Mutating a minibinder against archaeal ribosomal protein S5

The target is the archaeal 30S ribosomal protein S5: MPRPRSRPRENHRRREERVTPPIRETWKPKTELGKKVFSGEVKEIHLLLDQGQKIMEQEIVDILIPTIESELLQIGQAKGKFGGGKRRVFRQTQKKTKEGNKPRFATLAVVGNKQGVVGIGYGKSRETVPAREKALRNAKCGVFKIRRGCGSWECGCGQPHSLPFAVEGKCGSAIVKLIPAPKGTGLRVDKEIAKILDLAGISDVWSQTYGQTKTKFNLLKATEKALQSLMETKLQDTHYERLSVVEHAIKKEE

The starting binder is: DENLRYARMLFRRFMRATGIEEYEEIIRDIERAKRESDDKRYIMRLEKFLFHVESFLMRKRNQ

Predicted complex (target, then binder):
Amino acid sequence: MPRPRSRPRENHRRREERVTPPIRETWKPKTELGKKVFSGEVKEIHLLLDQGQKIMEQEIVDILIPTIESELLQIGQAKGKFGGGKRRVFRQTQKKTKEGNKPRFATLAVVGNKQGVVGIGYGKSRETVPAREKALRNAKCGVFKIRRGCGSWECGCGQPHSLPFAVEGKCGSAIVKLIPAPKGTGLRVDKEIAKILDLAGISDVWSQTYGQTKTKFNLLKATEKALQSLMETKLQDTHYERLSVVEHAIKKEE
Amino acid sequence: DENLRYARMLFRRFMRATGIEEYEEIIRDIERAKRESDDKRYIMRLEKFLFHVESFLMRKRNQ
Repeated sequence: MPRPRSRPRENHRRREERVTPPIRETWKPKTELGKKVFSGEVKEIHLLLDQGQKIMEQEIVDILIPTIESELLQIGQAKGKFGGGKRRVFRQTQKKTKEGNKPRFATLAVVGNKQGVVGIGYGKSRETVPAREKALRNAKCGVFKIRRGCGSWECGCGQPHSLPFAVEGKCGSAIVKLIPAPKGTGLRVDKEIAKILDLAGISDVWSQTYGQTKTKFNLLKATEKALQSLMETKLQDTHYERLSVVEHAIKKEE
Repeated sequence: DENLRYARMLFRRFMRATGIEEYEEIIRDIERAKRESDDKRYIMRLEKFLFHVESFLMRKRNQ
């Protein structure tokens, strides 16, 4: 897209405003859930996730969580051996075809509302832009709820800043243990895990990792499985108070 | 504080533990510390820690 004409030299920044059409003007829902969200019949994401309904259209999430944030995770190849090589957000591979080897780009996206809803999605394509779009779509369609709480034995603040209890996830040989931490500890975890936890609304966690942790994809999928297990544990009513458990995104008044 | 040091030692054991038997041993040690103390604040912290380890063990057994 070309730059706006009315630019002093540099600048663009203040004048470079795009108008994004409202989603309701451009989206034609294809599923029953999509139609209910479009009409306003379904207004709350946490109720939808409690029912276990499959989200097939990312626009459902865009409408129900308009403030959703997203980030690409650095799963690509590391550059160089000298510490200056960050991992890229796209992993590049080759796919064998009749016409020879063709490049493939893969990426992993995380989305979240910072209040207990998070999703992780994988995207793969011959080009980086479609790979990113697929990853974001898949992340939104795969959102799930987590429990938040104050599970650290040293903390009694009563705020849902951490996990209510320790969880573990495995993918391949990678194992991730996530452990509640006191308020103020911060995310003492892998940098990419920290991005997931931040978007999920978790501020204070320790982690331990085991097995093959060089494969960032497996590490991050193990993290996803650990977070998913937060809702799978059956809790007694007394646990909700003692661990300050919060199971749904609280809708703030607009 | 000696109670706090002991609890932190148990927490470091939990951080390093990888086997079900290790978690079971930690649970037994937490329960003993609860029974041997009359410090209500310490007992409440240990109860929170105990639930923490028990929940983790339960999920690990079900994998």

All structures and outcomes here come from computational predictions of the interface, not from measurements.

Round 1. How is a binder carrying Y23F+K48E+F51I predicted to bind compared with its parent, the starting design?

Result: Far more weakly, with no reliable placement on the target. In the parent, Y23 hydrogen-bonds to target K177, K48 bonds to the target backbone at C150, S152 and C155, and F51 rests against target F165, L235, H239 and L243. Glutamate cannot donate lysine's hydrogen bonds, but this round cannot separate the three mutations. The parent is replaced only when a variant improves on it, so it stays.

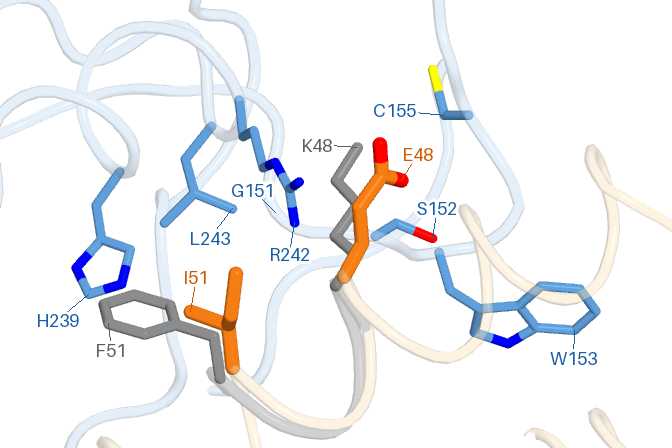
K48E and F51I are shown with old side chains in gray, new ones in orange and target residues, including W153 and L243, in blue. Dashes in these pictures mark polar contacts in a single prediction; a bond that most other predictions lack is treated as absent in the text.

Round 2. If the binder carries M15H, does its predicted binding get stronger?

Result: No, it stays about the same. From helix 1, methionine lies against target I179 and Q208 and makes a backbone hydrogen bond to Y210. Histidine keeps these partners and adds target W206 and a backbone bond to K177, to no net benefit.

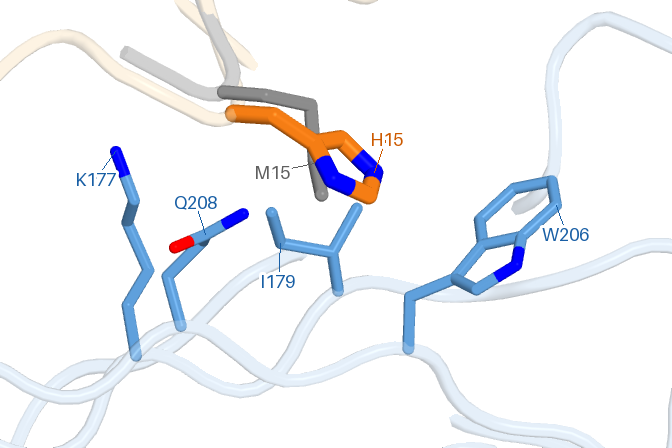
M15H is shown with target K177, I179, W206 and Q208.

Round 3. What binding outcome is expected for K48T?

Result: Likely comparable to the parent. The short threonine in helix 3 gives up lysine's bonds to the target loop and only grazes target G151, R242 and L243. Those bonds therefore seem dispensable.

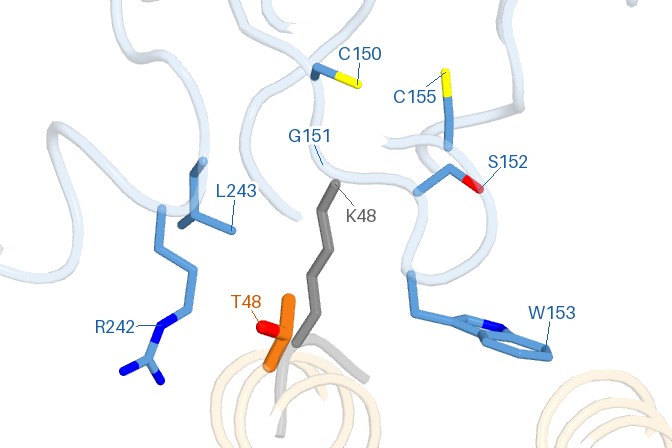
K48T is shown with target residues including C150, S152 and C155.

Round 4. What is the expected affinity change for F11Y+F14L+F56V?

Result: A decrease, and no convincing complex emerges. In the parent, F11 contacts target W153, I179 and W206, F14 contacts target A166 and I179, and F56 covers target A166 to E168 and K177. Adding a hydroxyl and removing two rings may disrupt this packing, though no single mutation can be blamed.

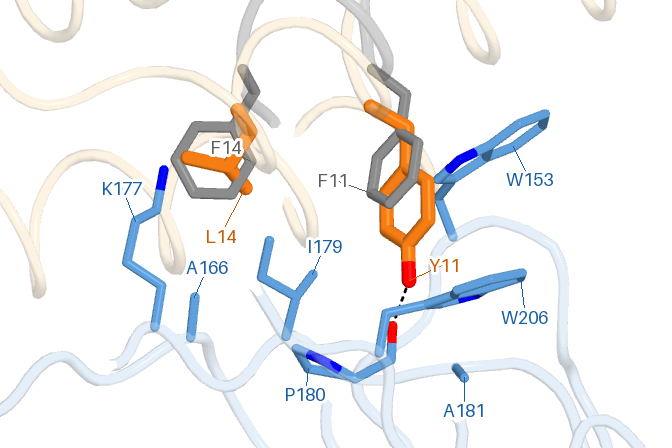
F11Y and F14L are shown with target residues including W153, A166, I179 and W206.

Round 5. How is the R45L variant modelled to bind compared with the parent?

Result: About as tightly. Arginine in helix 3 leans on target W153, which leucine hardly reaches. Binder K48 also loses target L243, and binder F51 loses target F165, apparently at little cost.

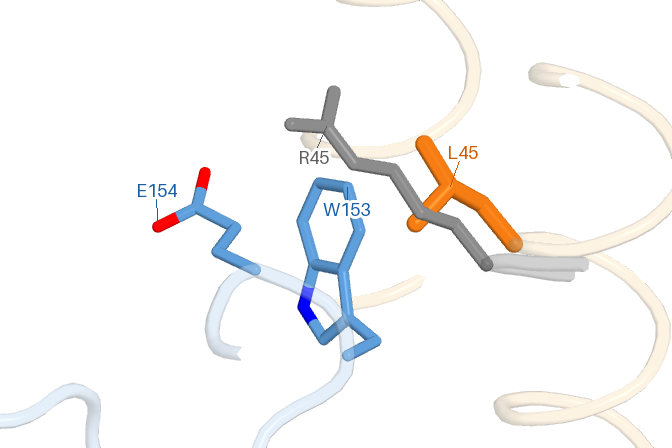
R45L is shown with target W153 and E154.

Round 6. Does R8Q strengthen predicted binding?

Result: No, it is essentially unchanged. Neutral glutamine in helix 1 loses the salt bridge to target E154 but still lies against W153, suggesting that the charge pair contributes little.

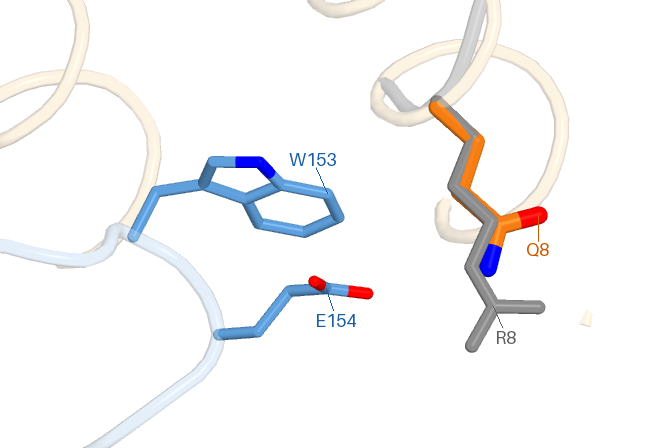
R8Q is shown with target W153 and E154.

Round 7. What binding outcome is expected for F11L+A17F+F56R?

Result: Likely much impaired, with no dependable bound arrangement. The mutations remove the ring contacting target W153, I179 and W206, enlarge a loop residue that makes a backbone bond to target K177, and put a positive charge near that same lysine. Any of these could contribute.

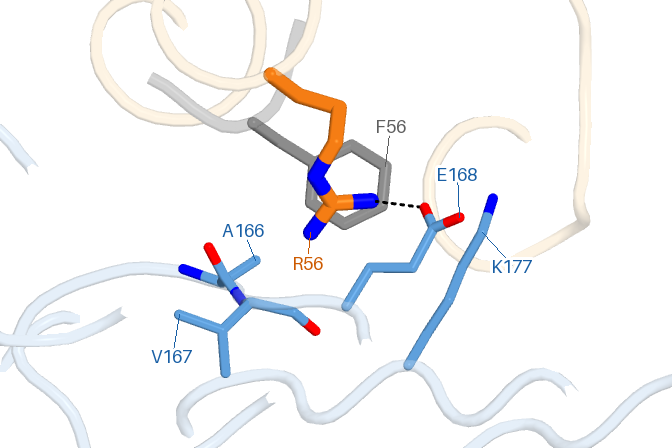
F56R is shown with target A166, V167, E168 and K177.

Round 8. What affinity change is expected from M15L?

Result: A decrease. The variant cannot be placed with confidence, so its contacts are unknown. Since histidine is tolerated, the cause may be shape: branched leucine may fit against target I179 and Q208 less well than a flexible chain or flat ring.

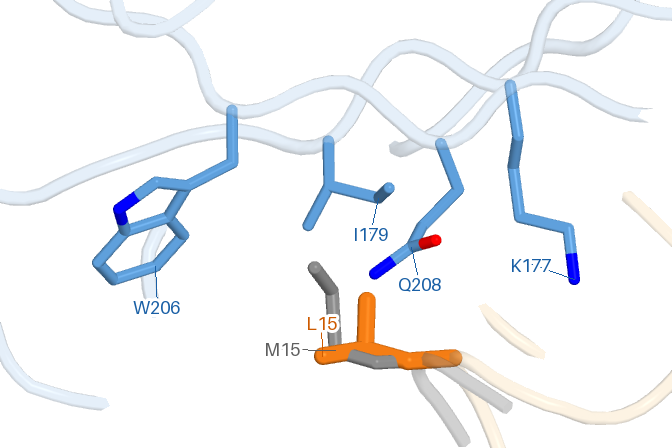
M15L is shown with target K177, I179, W206 and Q208.

Round 9. How is the K48H variant predicted to bind relative to the parent?

Result: Much as the parent does. Histidine trades lysine's hydrogen bonds for one to the backbone of target G151 and stays against W153. As with threonine, losing lysine's long, charged side chain seems to matter little.

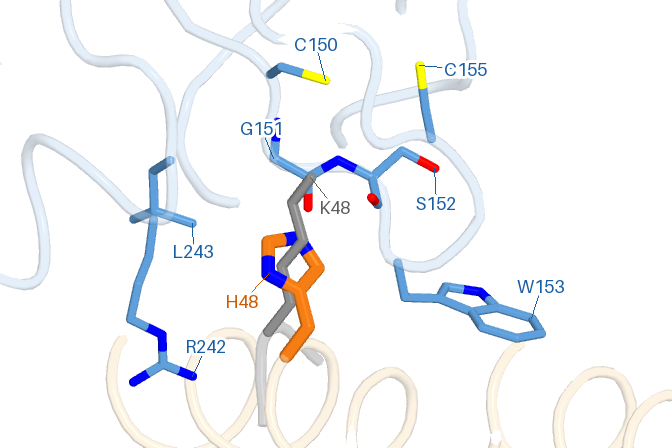
K48H is shown with target residues including G151, S152 and W153.

Round 10. If the binder carries R16A, does computed binding get stronger?

Result: No, it stays about level. Both arginine and alanine only brush target Y210 from helix 1, so there is little interaction to lose.

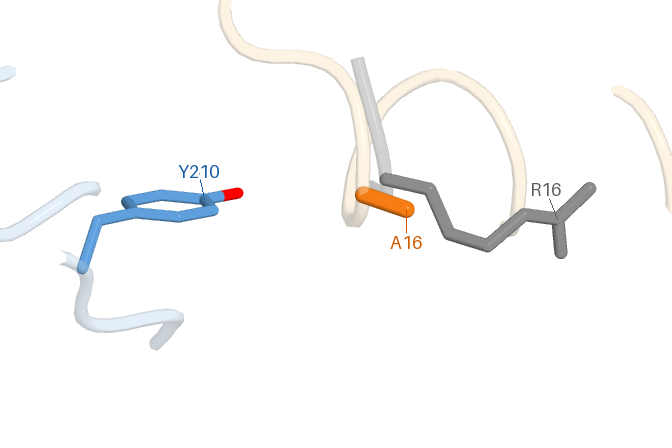
R16A is shown with target Y210.

Round 11. What binding outcome is expected for F51I alone?

Result: Likely improved, and this variant becomes the parent. Isoleucine in helix 3 keeps target H239 and L243, gives up F165 and L235, and gains R242. A compact hydrophobic side chain may sit better against this target helix. The loss in round 1 thus probably arises from Y23F, K48E or the combination of mutations.

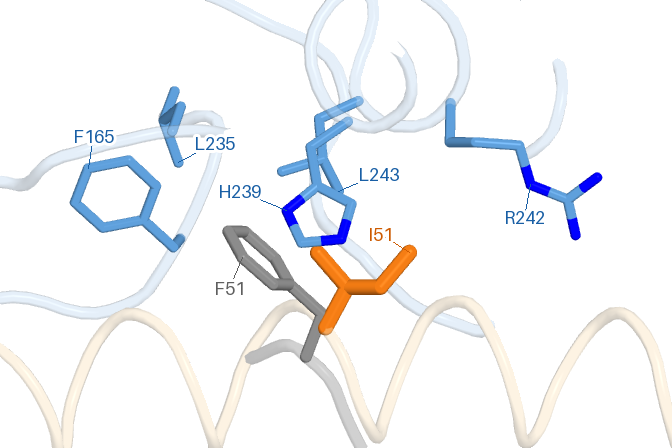
F51I is shown with target F165, L235, H239, R242 and L243.

Round 12. What is the expected affinity change for E47W?

Result: A decrease, with no trustworthy model of the complex. Glutamate in helix 3 forms a salt bridge with target R242. Tryptophan removes the charge and adds bulk, either of which could explain the loss.

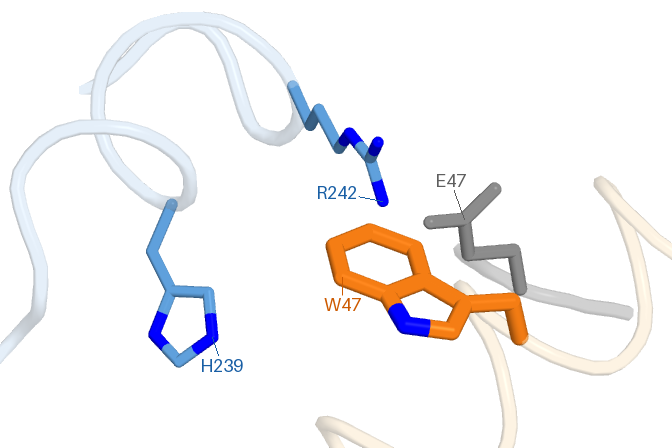
E47W is shown with target H239 and R242.

Round 13. How is the H52S variant predicted to bind compared with the parent?

Result: Far more tightly, so H52S is carried forward. Histidine in helix 3 contacts target F165, A166 and P180 and hydrogen-bonds to the A166 backbone. Serine keeps only the bond and contact with A166. Meanwhile, binder I51 gains target F165, binder E47 settles against target R242, and binder M15 makes a backbone bond to target Q208, while some backbone bonds to target K177 and Y210 disappear. The smaller side chain plausibly lets the helix seat better while preserving its hydrogen bond.

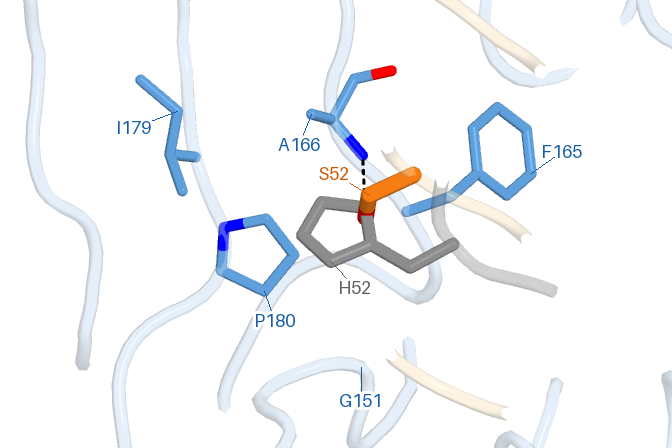
H52S is shown with target residues including F165, A166 and P180.

Round 14. Does T18F+F49M+R59N strengthen predicted binding?

Result: Yes, and all three join the parent. In the binder loop, threonine has no stable partner, whereas phenylalanine reaches target Y210. In helix 3, methionine preserves the contact with target W153, and asparagine hydrogen-bonds to target E168, whose backbone the arginine engages. Binder R45 and K48 also gain interactions with target W153. The new aromatic pairing is a plausible contributor, but no mutation is tested alone.

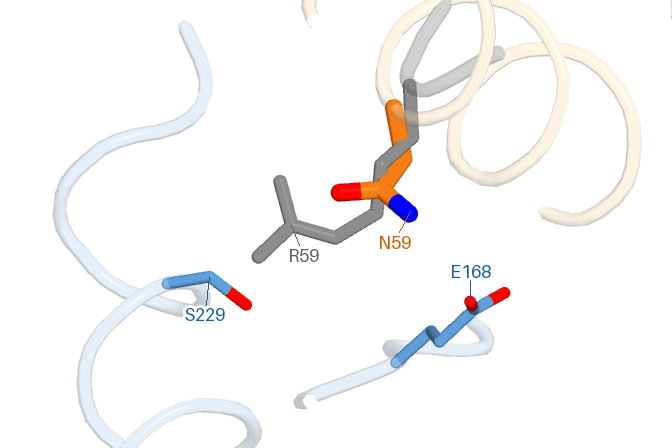
R59N is shown with target E168 and S229.

Round 15. What binding outcome is expected for F56Y?

Result: Likely impaired. Tyrosine in helix 3 retains target A166, V167, E168 and K177 and adds a hydrogen bond to E168, which also gains a salt bridge from binder K60. These contacts do not explain the loss, though partly burying a hydroxyl can be costly.

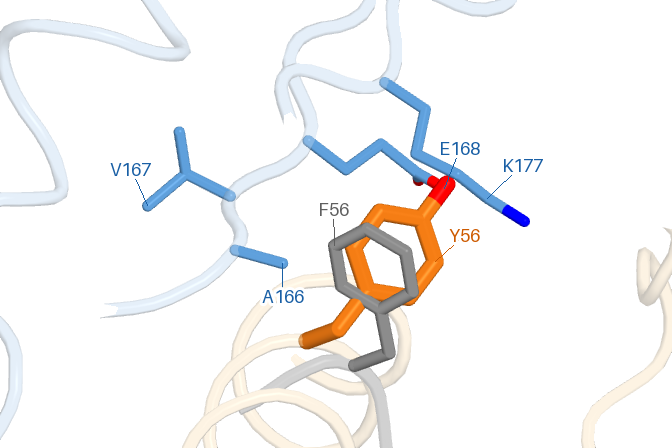
F56Y is shown with target A166, V167, E168 and K177.

Round 16. What affinity change is expected from F56L?

Result: None to speak of, so phenylalanine stays. Leucine covers the same target residues, with some contacts gained and others lost elsewhere. Taken with tyrosine, this suggests that nonpolar character matters more here than an aromatic ring.

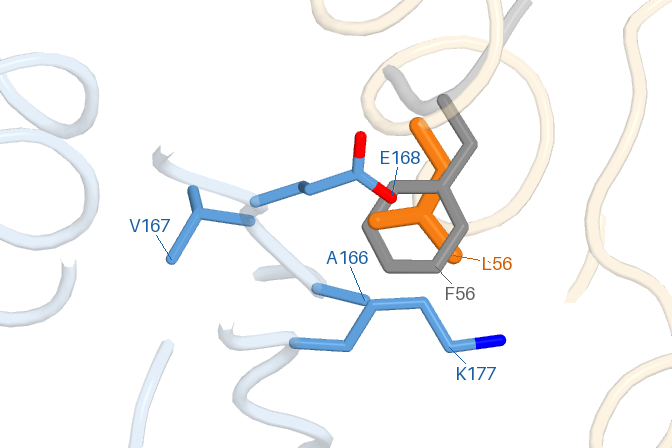
F56L is shown with target A166, V167, E168 and K177.

Round 17. How is the S55L variant modelled to bind compared with the parent?

Result: About equally well. Serine in helix 3 hydrogen-bonds to the backbone of target A166, while leucine instead nestles against target F165 and L235. The hydrophobic contact may simply offset the lost bond.

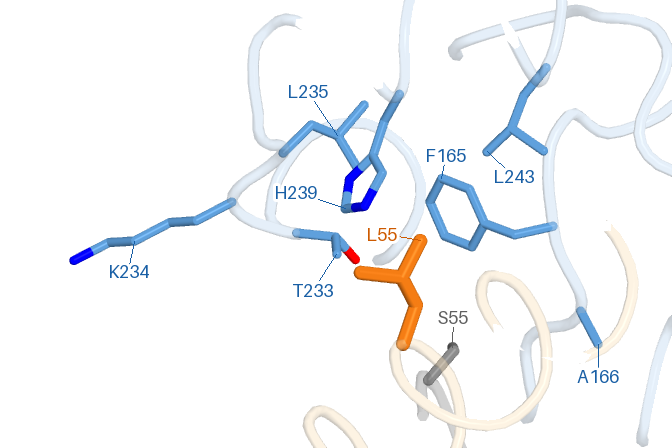
S55L is shown with target residues including F165, A166 and L235.

Round 18. If the binder carries M49W, does predicted binding get stronger?

Result: No, it weakens. Tryptophan still contacts target W153, but binder F11 and K48 both lose their hold on that residue. The large ring may crowd a site that accommodates methionine or phenylalanine.

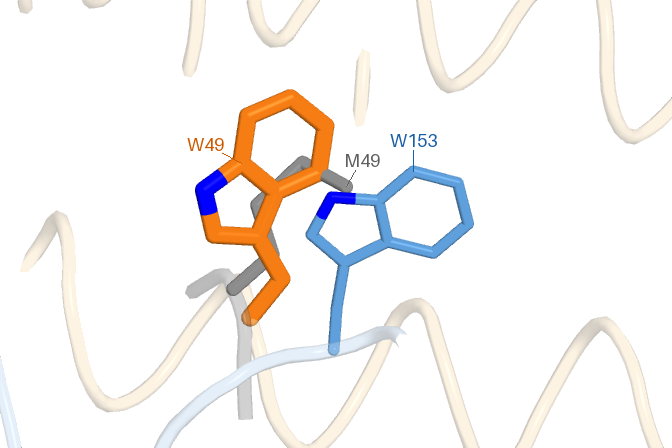
M49W is shown with target W153.

The best design is the parent from round 14, which carries T18F+F49M+F51I+H52S+R59N and is predicted to bind far better than the start: DENLRYARMLFRRFMRAFGIEEYEEIIRDIERAKRESDDKRYIMRLEKMLISVESFLMNKRNQ

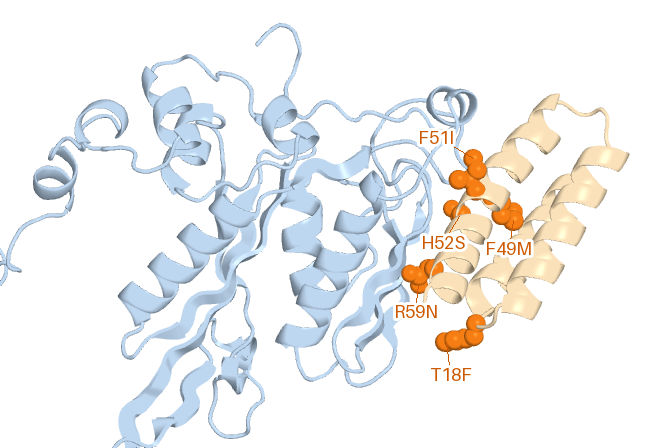
The final complex is shown with the target in pale blue, the binder in pale orange and the side chains that differ from the start as orange spheres.

The predictions favor a binder that surrounds target W153 with L4, A7, R8, F11, R45, K48 and M49, and covers the target surface around A166 and I179 with F11, F14, M15 and F56. The clearest preferences lie in binder helix 3: a small hydrogen-bonding serine at 52, a compact hydrophobic isoleucine at 51, glutamate at 47 facing target R242, and nonpolar phenylalanine or leucine at 56. Position 15 accepts methionine or histidine, while binder F18, M49 and N59 are supported only as a group.

Binder positions 8, 16, 45 and 55 tolerate the mutations tried, and 48 accepts threonine or histidine. The predictions disfavor leucine at 15, tryptophan at 47 or 49, tyrosine at 56, and the combinations that replace both F11 and F56 or pair Y23F with K48E. Overall, they appear to reward side chains that fit the available space more than those that merely add contacts.